# Substitutions in a nanobody directed at a lipocalin-like protein

The target was a lipocalin-like domain-containing protein from Actinomycetes.

Target sequence: MSDDLVPFLGHWVLDPARSAYTGGNPPRSGHYDLRLDGDRLVVSIEGVLGSGDPIRTGYTLDLWQDTPMSVGAVDRVRTVVEPRRFCTIAYAGAQAVARAWRILGNLNEMTIVQSAPDVFGVWRDDVSVYRRQF

Starting nanobody (VHH), numbered sequentially along the chain: EVQLVESGGGVVQPGGSLRLSCAASGFTLSYSDLYWYRQAAGIERELIAAISDEGNTRYVDSVKGRFTISRDNSENTMYLQMNSLRAEDTGLYYCATLLFTQIFPPISYWGQGTLVTVSS

Predicted structure:
């Protein structure tokens, strides 16, 4: 499990031109950092949203159990790790309210497919393409 | 700093009306889906109304025809017009946003709530 995460580790920069968003308001920039701290995955994110608002946030994921989390209505996150991809699923109680797949195309390209329901309850995808930064 | 602040709650008799406001600061509402929730004592918070970034609205059956959600993007504010209020509408009313972004978990912001009491 932890070995499957090794190719994801490092610094990633959003490529907005290759990204596709159903909502129609793509982020202007993004930096995505992944590192391991023991058997936990540490995620750090910063960038500029499509509105121009800055964002800086982060979280740490337990890889062997659900991660307790208090972000809005979200109370826990489940992490599933597979070869060349991993998923986080956010829950509010029993209800899944979002998920995000991180998928390696190659060692220098990561695609994130983030899915959440709209106001009608219809699940919509946003696709972000990241390139590795050395 | 991102904040949502509700106002307009109060005490009203059955059949009366109230207008709630939700003012945002520290971010721009115009690209967000917006929500009103309510919470009665001893009950989980429930979604009652939603409005998309395109202005499409949705209501739960218990408030359809009585409540109207709206947004004024120029004032960075959302509203809930509540008419024909009933005792069962008593509760704490929260506004919330959900930003559908590259950020996981999705960023949602909540206000502190404004109290509505419907009593004879």
């Amino acid at each position: 499990m932890s070995d499957d995460l090794v190719p994801f580790l490092g610094h990633w920069v959003l490529d907005p031109a290759r990204s596709a968003y159903t909502g129609g308001n793509p982020p202007r920039s993004g930096h995505y950092d992944l590192r391991l701290d023991g058997d936990r995955l540490v995620v750090s994110i910063e960038g500029v949203l499509g509105s121009g608002d800055p964002i800086r946030t982060g979280y740490t994921l337990d890889l062997w159990q659900d991660t307790p989390m208090s972000v809005g209505a979200v109370d826990r996150v489940r992490t599933v790790v597979e070869p060349r991809r991993f998923c986080t699923i956010a829950y509010a109680g029993a209800q899944a309210v979002a998920r995000a797949w991180r998928i390696l195309g190659n060692l220098n390209e990561m695609t994130i497919v983030q899915s959440a329901p709209d106001v009608f309850g219809v699940w919509r995808d946003d696709v972000s393409v990241y390139r590795r930064q050395f | 700093e991102v904040q949502l602040v509700e106002s307009g709650g109060g005490v009203v008799q059955p059949g009366g009306s109230l207008r709630l406001s939700c003012a945002a600061s520290g971010f721009t509402l115009s690209y967000s889906d917006l929500y009103w929730y309510r919470q009665a004592a001893g009950i989980e918070r429930e979604l009652i109304a939603a409005i998309s970034d395109e202005g499409n609205t949705r209501y739960v059956d218990s408030v359809k025809g009585r409540f109207t959600i709206s947004r004024d993007n120029s004032e960075n504010t959302m509203y809930l017009q509540m008419n024909s209020l009933r005792a069962e509408d008593t509760g704490l009313y929260y506004c919330a946003t959900l930003l559908f972004t590259q950020i996981f978990p999705p960023i949602s912001y909540w206000g502190q709530g404004t109290l509505v009491t419907v009593s004879s």

All structures were predicted, and every binding outcome was computed from them rather than measured.

## Design 1

The predicted effect of the nanobody substitutions R58->N (CDR2) and S108->K (CDR3) on target engagement was negligible. R58 had hydrogen-bonded to the backbone of target V119 and F120 and rested against the latter. The shorter asparagine kept the packing and the bond to target V119. K108, like serine, only grazed target G72 and A73. The starting sequence remained the working design.

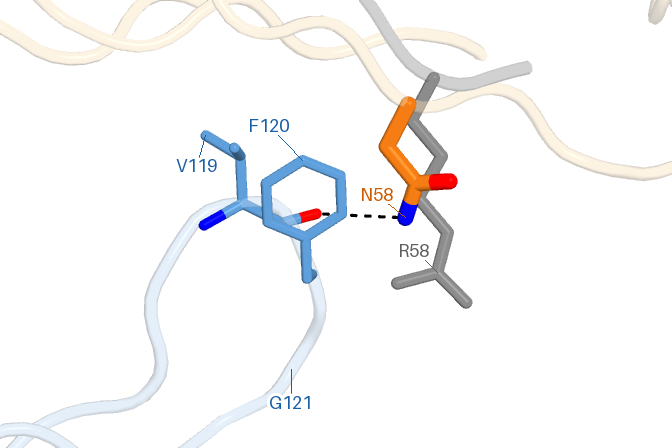
R58->N near target V119, F120 and G121, with the old side chain in gray, the new one in orange and target residues in blue. Each close-up shows one of several predicted models, with close polar atoms joined by dashes; the discussion ignores those that don't recur across predictions.

## Design 2

Together, Y35->W (CDR1), S52->L and D53->N (both CDR2) left predicted binding essentially where it was. W35 lay against target V119 as tyrosine had, whereas L52 lost serine's contact with it. N53 traded a marginal contact with target G23 for a hydrogen bond to the target T22 backbone. The pose shifted, and binder D33 left target V119 for a salt bridge with target R124. Gains and losses may have cancelled, and nothing was kept.

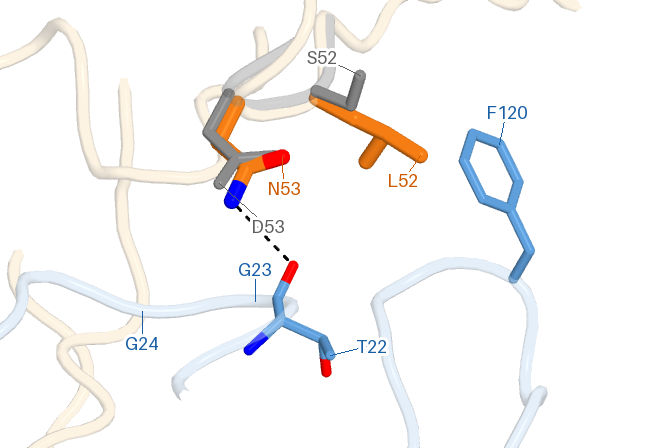
D53->N and S52->L near target T22, G23, G24 and F120, with the old binder superposed on the new pose.

## Design 3

Against the working design, T28->K (CDR1), A50->L (CDR2) and Q102->L (CDR3) gave weaker predicted binding. The T28 backbone had hydrogen-bonded to target D53, while A50 had contacted target V119 and Q102 target P27. The variant could not be placed reliably, so its contacts offered no explanation, and it was set aside.

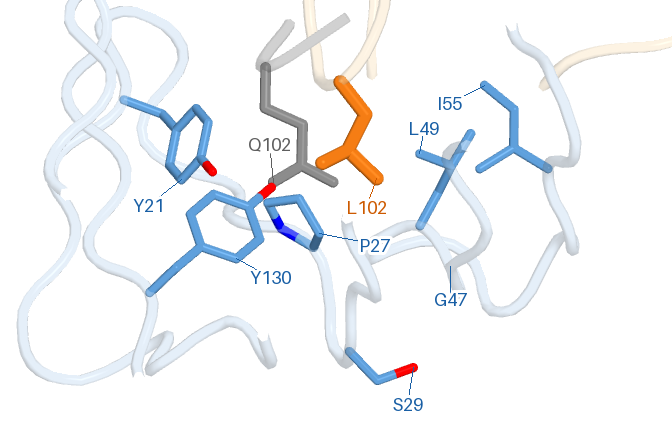
Q102->L among target Y21, P27, L49, I55 and Y130.

## Design 4

The predicted consequence of G26->P (CDR1) and D53->T (CDR2) was preserved binding. G26 had made no consistent contact, and proline only brushed target D53. Binder position 53 skimmed target G23 both before and after. Both positions appeared peripheral in this pose, and the working design was unchanged.

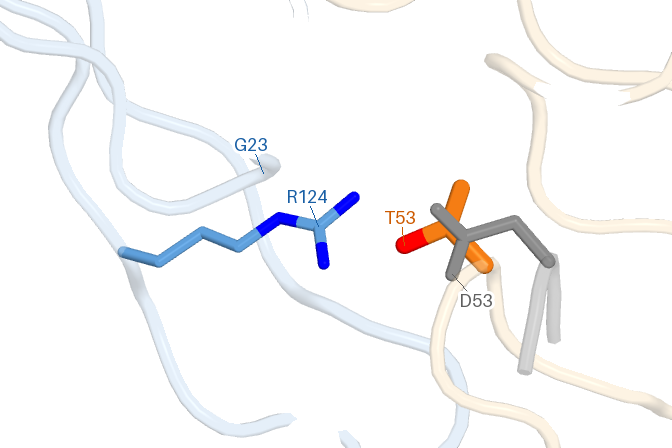
D53->T beside target G23 and R124.

## Design 5

The effect of F100->M and Q102->N, both in CDR3, was improved predicted engagement relative to the working design. F100 had packed against target A116 and R124, whereas methionine only lightly touched target N25 and D126. Position 102 moved from target P27 to target Y21 and gained a hydrogen bond to target S128. The shorter amide may have been better placed for that bond, although the two substitutions were not separated. Both were carried forward.

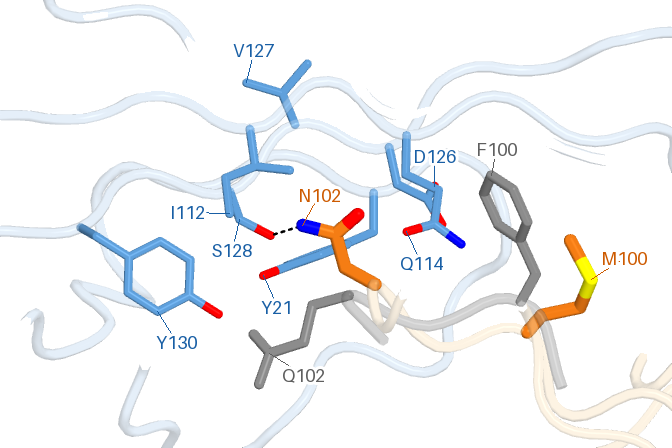
Q102->N and F100->M with target Y21, Q114, D126 and S128.

## Design 6

In CDR3, L98->T and N102->F pushed predicted binding upward. Neither residue at position 98 contacted the target consistently. F102 gave up asparagine's contact with target Y21 and its bond to target S128, settling instead against target P27, G30, I45 and I55. This largely nonpolar surface plausibly suited an aromatic ring, though an indirect contribution from T98 could not be excluded. Elsewhere, binder M100 gained packing against target D126, and binder T28 lost its bonds to target D53. Both substitutions were kept.

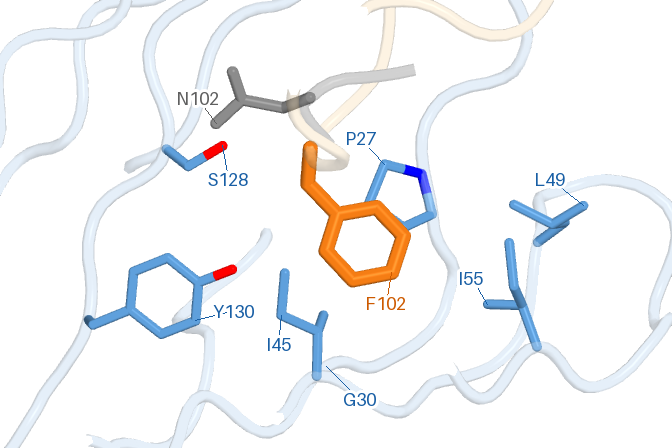
N102->F among target P27, G30, I45, I55 and S128.

## Design 7

Compared with the working design, F104->L, P105->Y and P106->S in CDR3 gave far weaker predicted binding. F104 had been seated against target strand residues V77, T88 to A90, A98 to A100 and Q114. P105 had contacted target M69 and V71, and P106 target A98. No dependable complex emerged for the variant. Removing the ring and both prolines may have cost nonpolar packing and loop rigidity at once. None was retained.

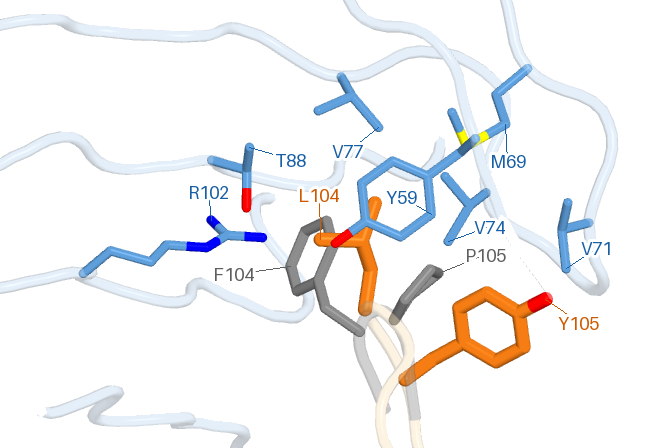
F104->L and P105->Y near target Y59, M69, V71, V77 and T88.

## Design 8

The predicted consequence of I51->L, S52->G and R58->N in CDR2 was strengthened binding. Positions 51 and 52 only grazed target V119, before and after. N58 preserved arginine's hydrogen bond to the target V119 backbone and added packing against target F120, while binder T28 regained its bonds to target D53. Because R58->N had also been part of the neutral design 1, any benefit from it may have depended on context. All three entered the working design.

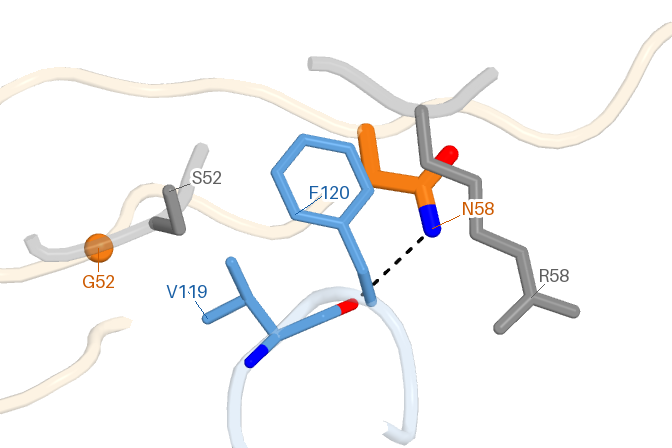
R58->N and S52->G beside target V119 and F120.

## Design 9

The effect of F27->N (CDR1) and A50->L (CDR2) was sharply reduced predicted engagement. F27 had scarcely reached target D53, whereas A50 had sat directly against target V119. As in design 3, which shared A50->L, the variant's placement was uncertain. Leucine may have been too bulky there, but it was never tested alone, and losing F27 might have unsettled CDR1. The pair was discarded.

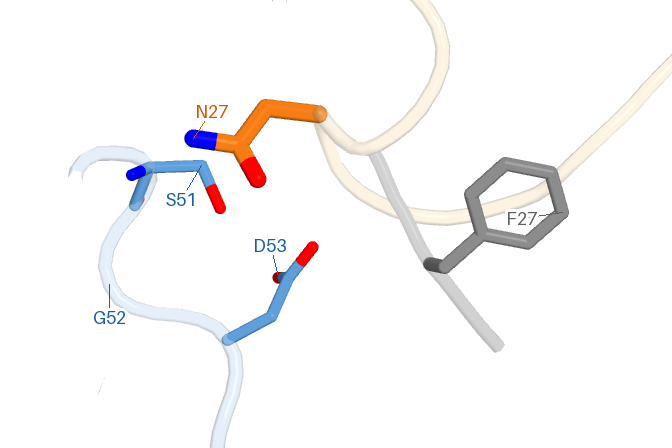
F27->N near target S51, G52 and D53, with the variant superposed on the earlier pose.

## Design 10

D33->F (CDR1), T101->Y and I103->Q (both CDR3) pushed predicted binding steeply downward. D33 had contacted target V119, and the backbones of T101 and I103 had hydrogen-bonded to target Q114. The I103 side chain had also lain against target I45, I55 and T57, where a polar amide would probably fit poorly. Without a credible model of the new complex, the loss could not be assigned to one substitution. The working design stood.

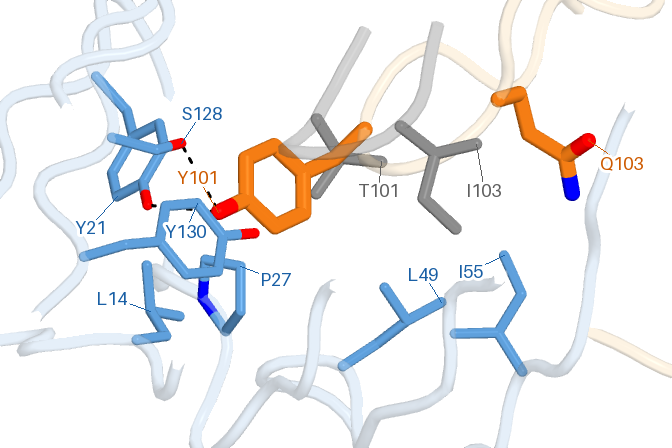
T101->Y and I103->Q among target L14, Y21, P27, L49 and I55.

## Design 11

Relative to the working design, Y35->L (CDR1) and T57->V (CDR2) gave much weaker predicted binding. Leucine kept tyrosine's contact with target V119, and valine, like threonine, only skimmed target F120, so local contacts did not explain the drop. Farther away, binder D53 gained a salt bridge with target R124, while binder T28 lost its hold on target S51 and D53. Neither substitution was kept.

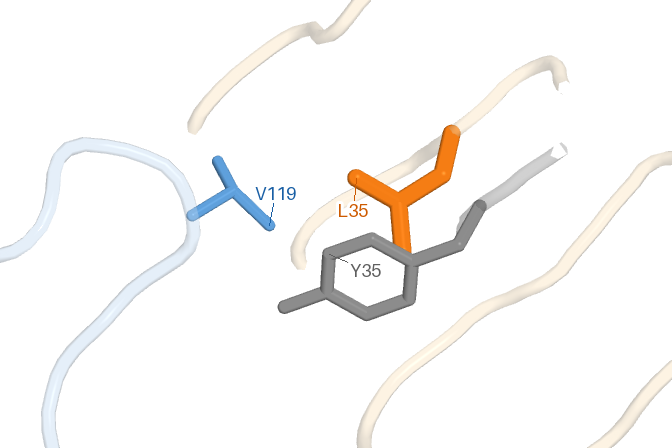
Y35->L beside target V119.

## Design 12

The predicted consequence of Y31->K, D33->E (both CDR1) and T57->R (CDR2) was greatly weakened binding. Y31 had packed against target N25 and S51, whereas lysine lay against target G24. E33 exchanged aspartate's contact with target V119 for a salt bridge with target R124, and R57 lost threonine's faint contact with target F120. Binder T28 again disengaged. The new charge pair apparently did not offset these losses, and the variant was dropped.

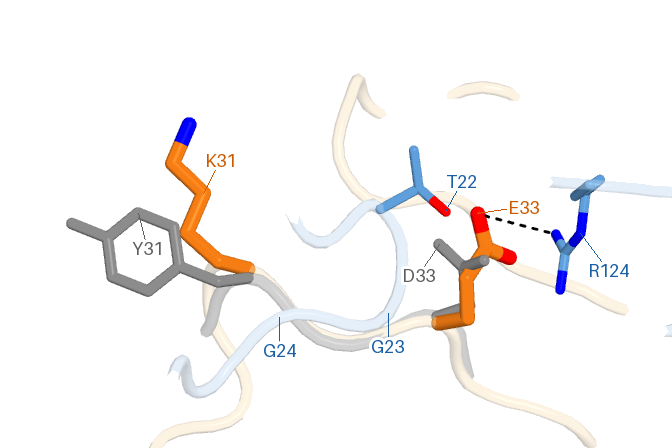
D33->E and Y31->K near target T22, G23, G24 and R124, with the old binder superposed on the new pose.

## Design 13

The effect of D53->G (CDR2) and P105->G (CDR3) on predicted engagement was a large reduction. Binder D53 had only brushed target G23, whereas P105 had rested on target M69 and V71. The variant had no well-defined placement. Since position 53 had tolerated asparagine and threonine, loss of proline's packing and rigidity seemed the likelier cause, although glycine could have loosened either loop. The working design was unchanged.

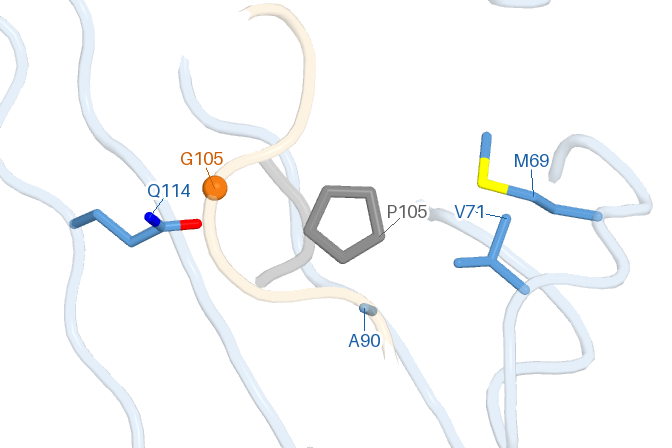
P105->G near target M69, V71, A90 and Q114, with the variant superposed on the earlier pose.

## Design 14

G52->S (CDR2) and T98->L (CDR3), both returns to starting residues, moved predicted binding upward. Serine packed against target V119, which glycine had only grazed, and binder P105 gained contact with target A90. Position 98 still made no consistent contact, so any effect of it was presumably indirect. Both substitutions were kept. The result suggested that G52 and T98 had not been essential to the earlier gains.

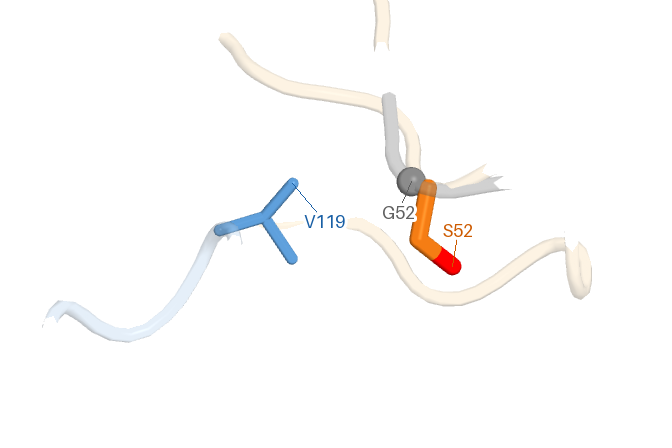
G52->S beside target V119.

## Design 15

Against the working design, D53->L (CDR2) and F104->Q (CDR3) gave far weaker predicted binding. Binder D53 had by then formed a hydrogen bond to the target G24 backbone, which a leucine side chain cannot make. F104 had occupied its broad, mostly nonpolar site around target V77, T88 and A100, probably a poor setting for glutamine. As in design 7, which also replaced F104, no reliable pose was obtained. Neither substitution was retained.

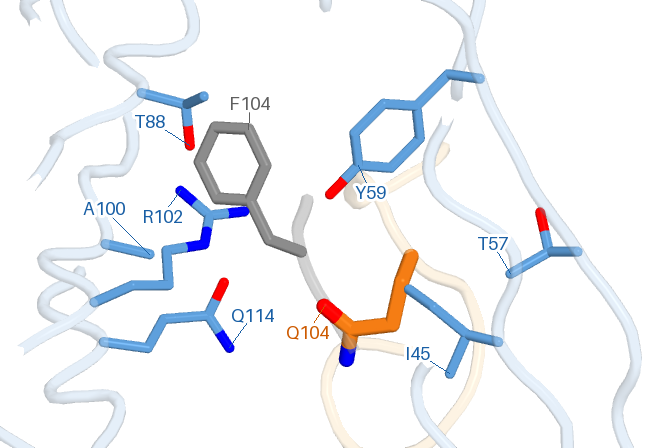
F104->Q among target Y59, T88, A100, R102 and Q114.

## Design 16

The predicted consequence of N56->F (CDR2) and T101->Y (CDR3) was severely weakened binding. F56 contacted target F120 as asparagine had. Y101 lost threonine's backbone bond to target Q114 but spread across target Y21, G23 and N25 to P27, and hydrogen-bonded to target N25 and D126. Meanwhile, binder F102 lost contact with target L14, and binder I103 with target I45 and T57. Tyrosine may thus have gained its contacts by unseating its neighbours. The pair was set aside.

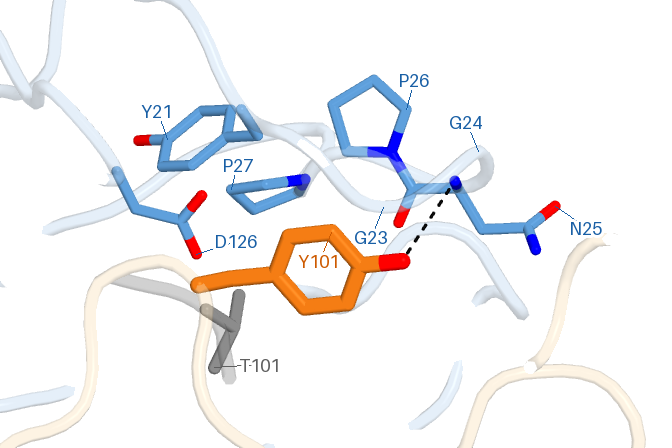
T101->Y with target Y21, G23, N25, P26, P27 and D126.

## Design 17

The effect of S52->Y (CDR2) and S108->D (CDR3) was much lower predicted engagement than in the working design. S52 had packed against target V119, whereas tyrosine only skimmed target D118, V119 and F120. D108 lost serine's slight contact with target G72, and binder T28 parted from target S51 and D53. The bulky ring may have displaced the nanobody, though the added charge could also have contributed. Neither was kept.

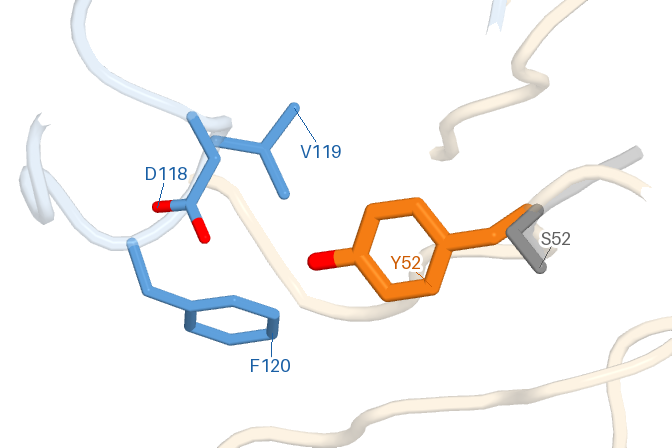
S52->Y near target D118, V119 and F120, with the old binder superposed on the new pose.

## Overall best design and what the predictions favored

Design 14 ranked highest, with far stronger predicted binding than the start. Its net substitutions were I51->L, R58->N, F100->M and Q102->F.

Final sequence: EVQLVESGGGVVQPGGSLRLSCAASGFTLSYSDLYWYRQAAGIERELIAALSDEGNTNYVDSVKGRFTISRDNSENTMYLQMNSLRAEDTGLYYCATLLMTFIFPPISYWGQGTLVTVSS

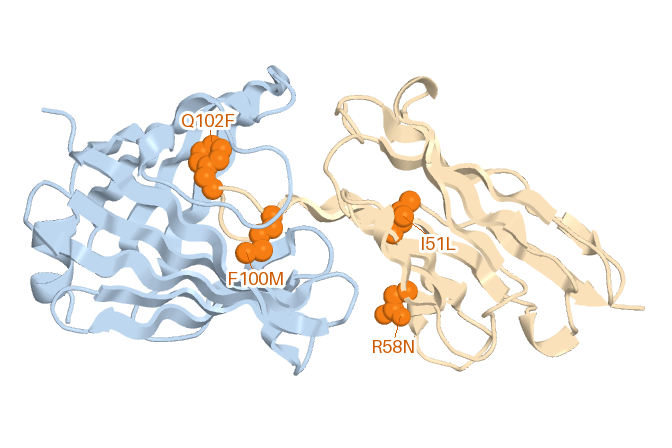
The whole final complex, with the target in pale blue, the binder in pale orange and side chains differing from the start as orange spheres.

The predictions favored a largely hydrophobic CDR3 laid against the target's strands. Binder F102 contacted target L14, Y21, P27, I45 and I55, and binder I103 shared the two isoleucines. Binder F104 covered the site around target V77, T88 and A100, followed by the rigid, nonpolar P105 and P106. Binder M100 lay along target S115, A116 and R124 to D126. Backbone hydrogen bonds tied the compact T101 and the aliphatic I103 to target Q114, and F104 to target Y59.

Around target V119 and F120, the favored binder combined small residues at 50 and 52, asparagines at 56 and 58, tyrosine at 35 and aspartate at 33, which also paired with target R124. Binder Y31 contacted target N25 and S51, and binder T28 hydrogen-bonded to target D53. Those bonds vanished in several low-ranking designs, although design 6 improved without them.

Because substitutions were made in groups, the cautions for single positions remained inferences. The predictions disfavored designs that replaced F104 or the CDR3 prolines, made position 103 polar, removed the aromatic ring at 31 or 35, or placed leucine at 50 or tyrosine at 52 or 101. They favored keeping the nonpolar CDR3 seated and the residues at 50 and 52 small over adding contacts at the expense of existing ones.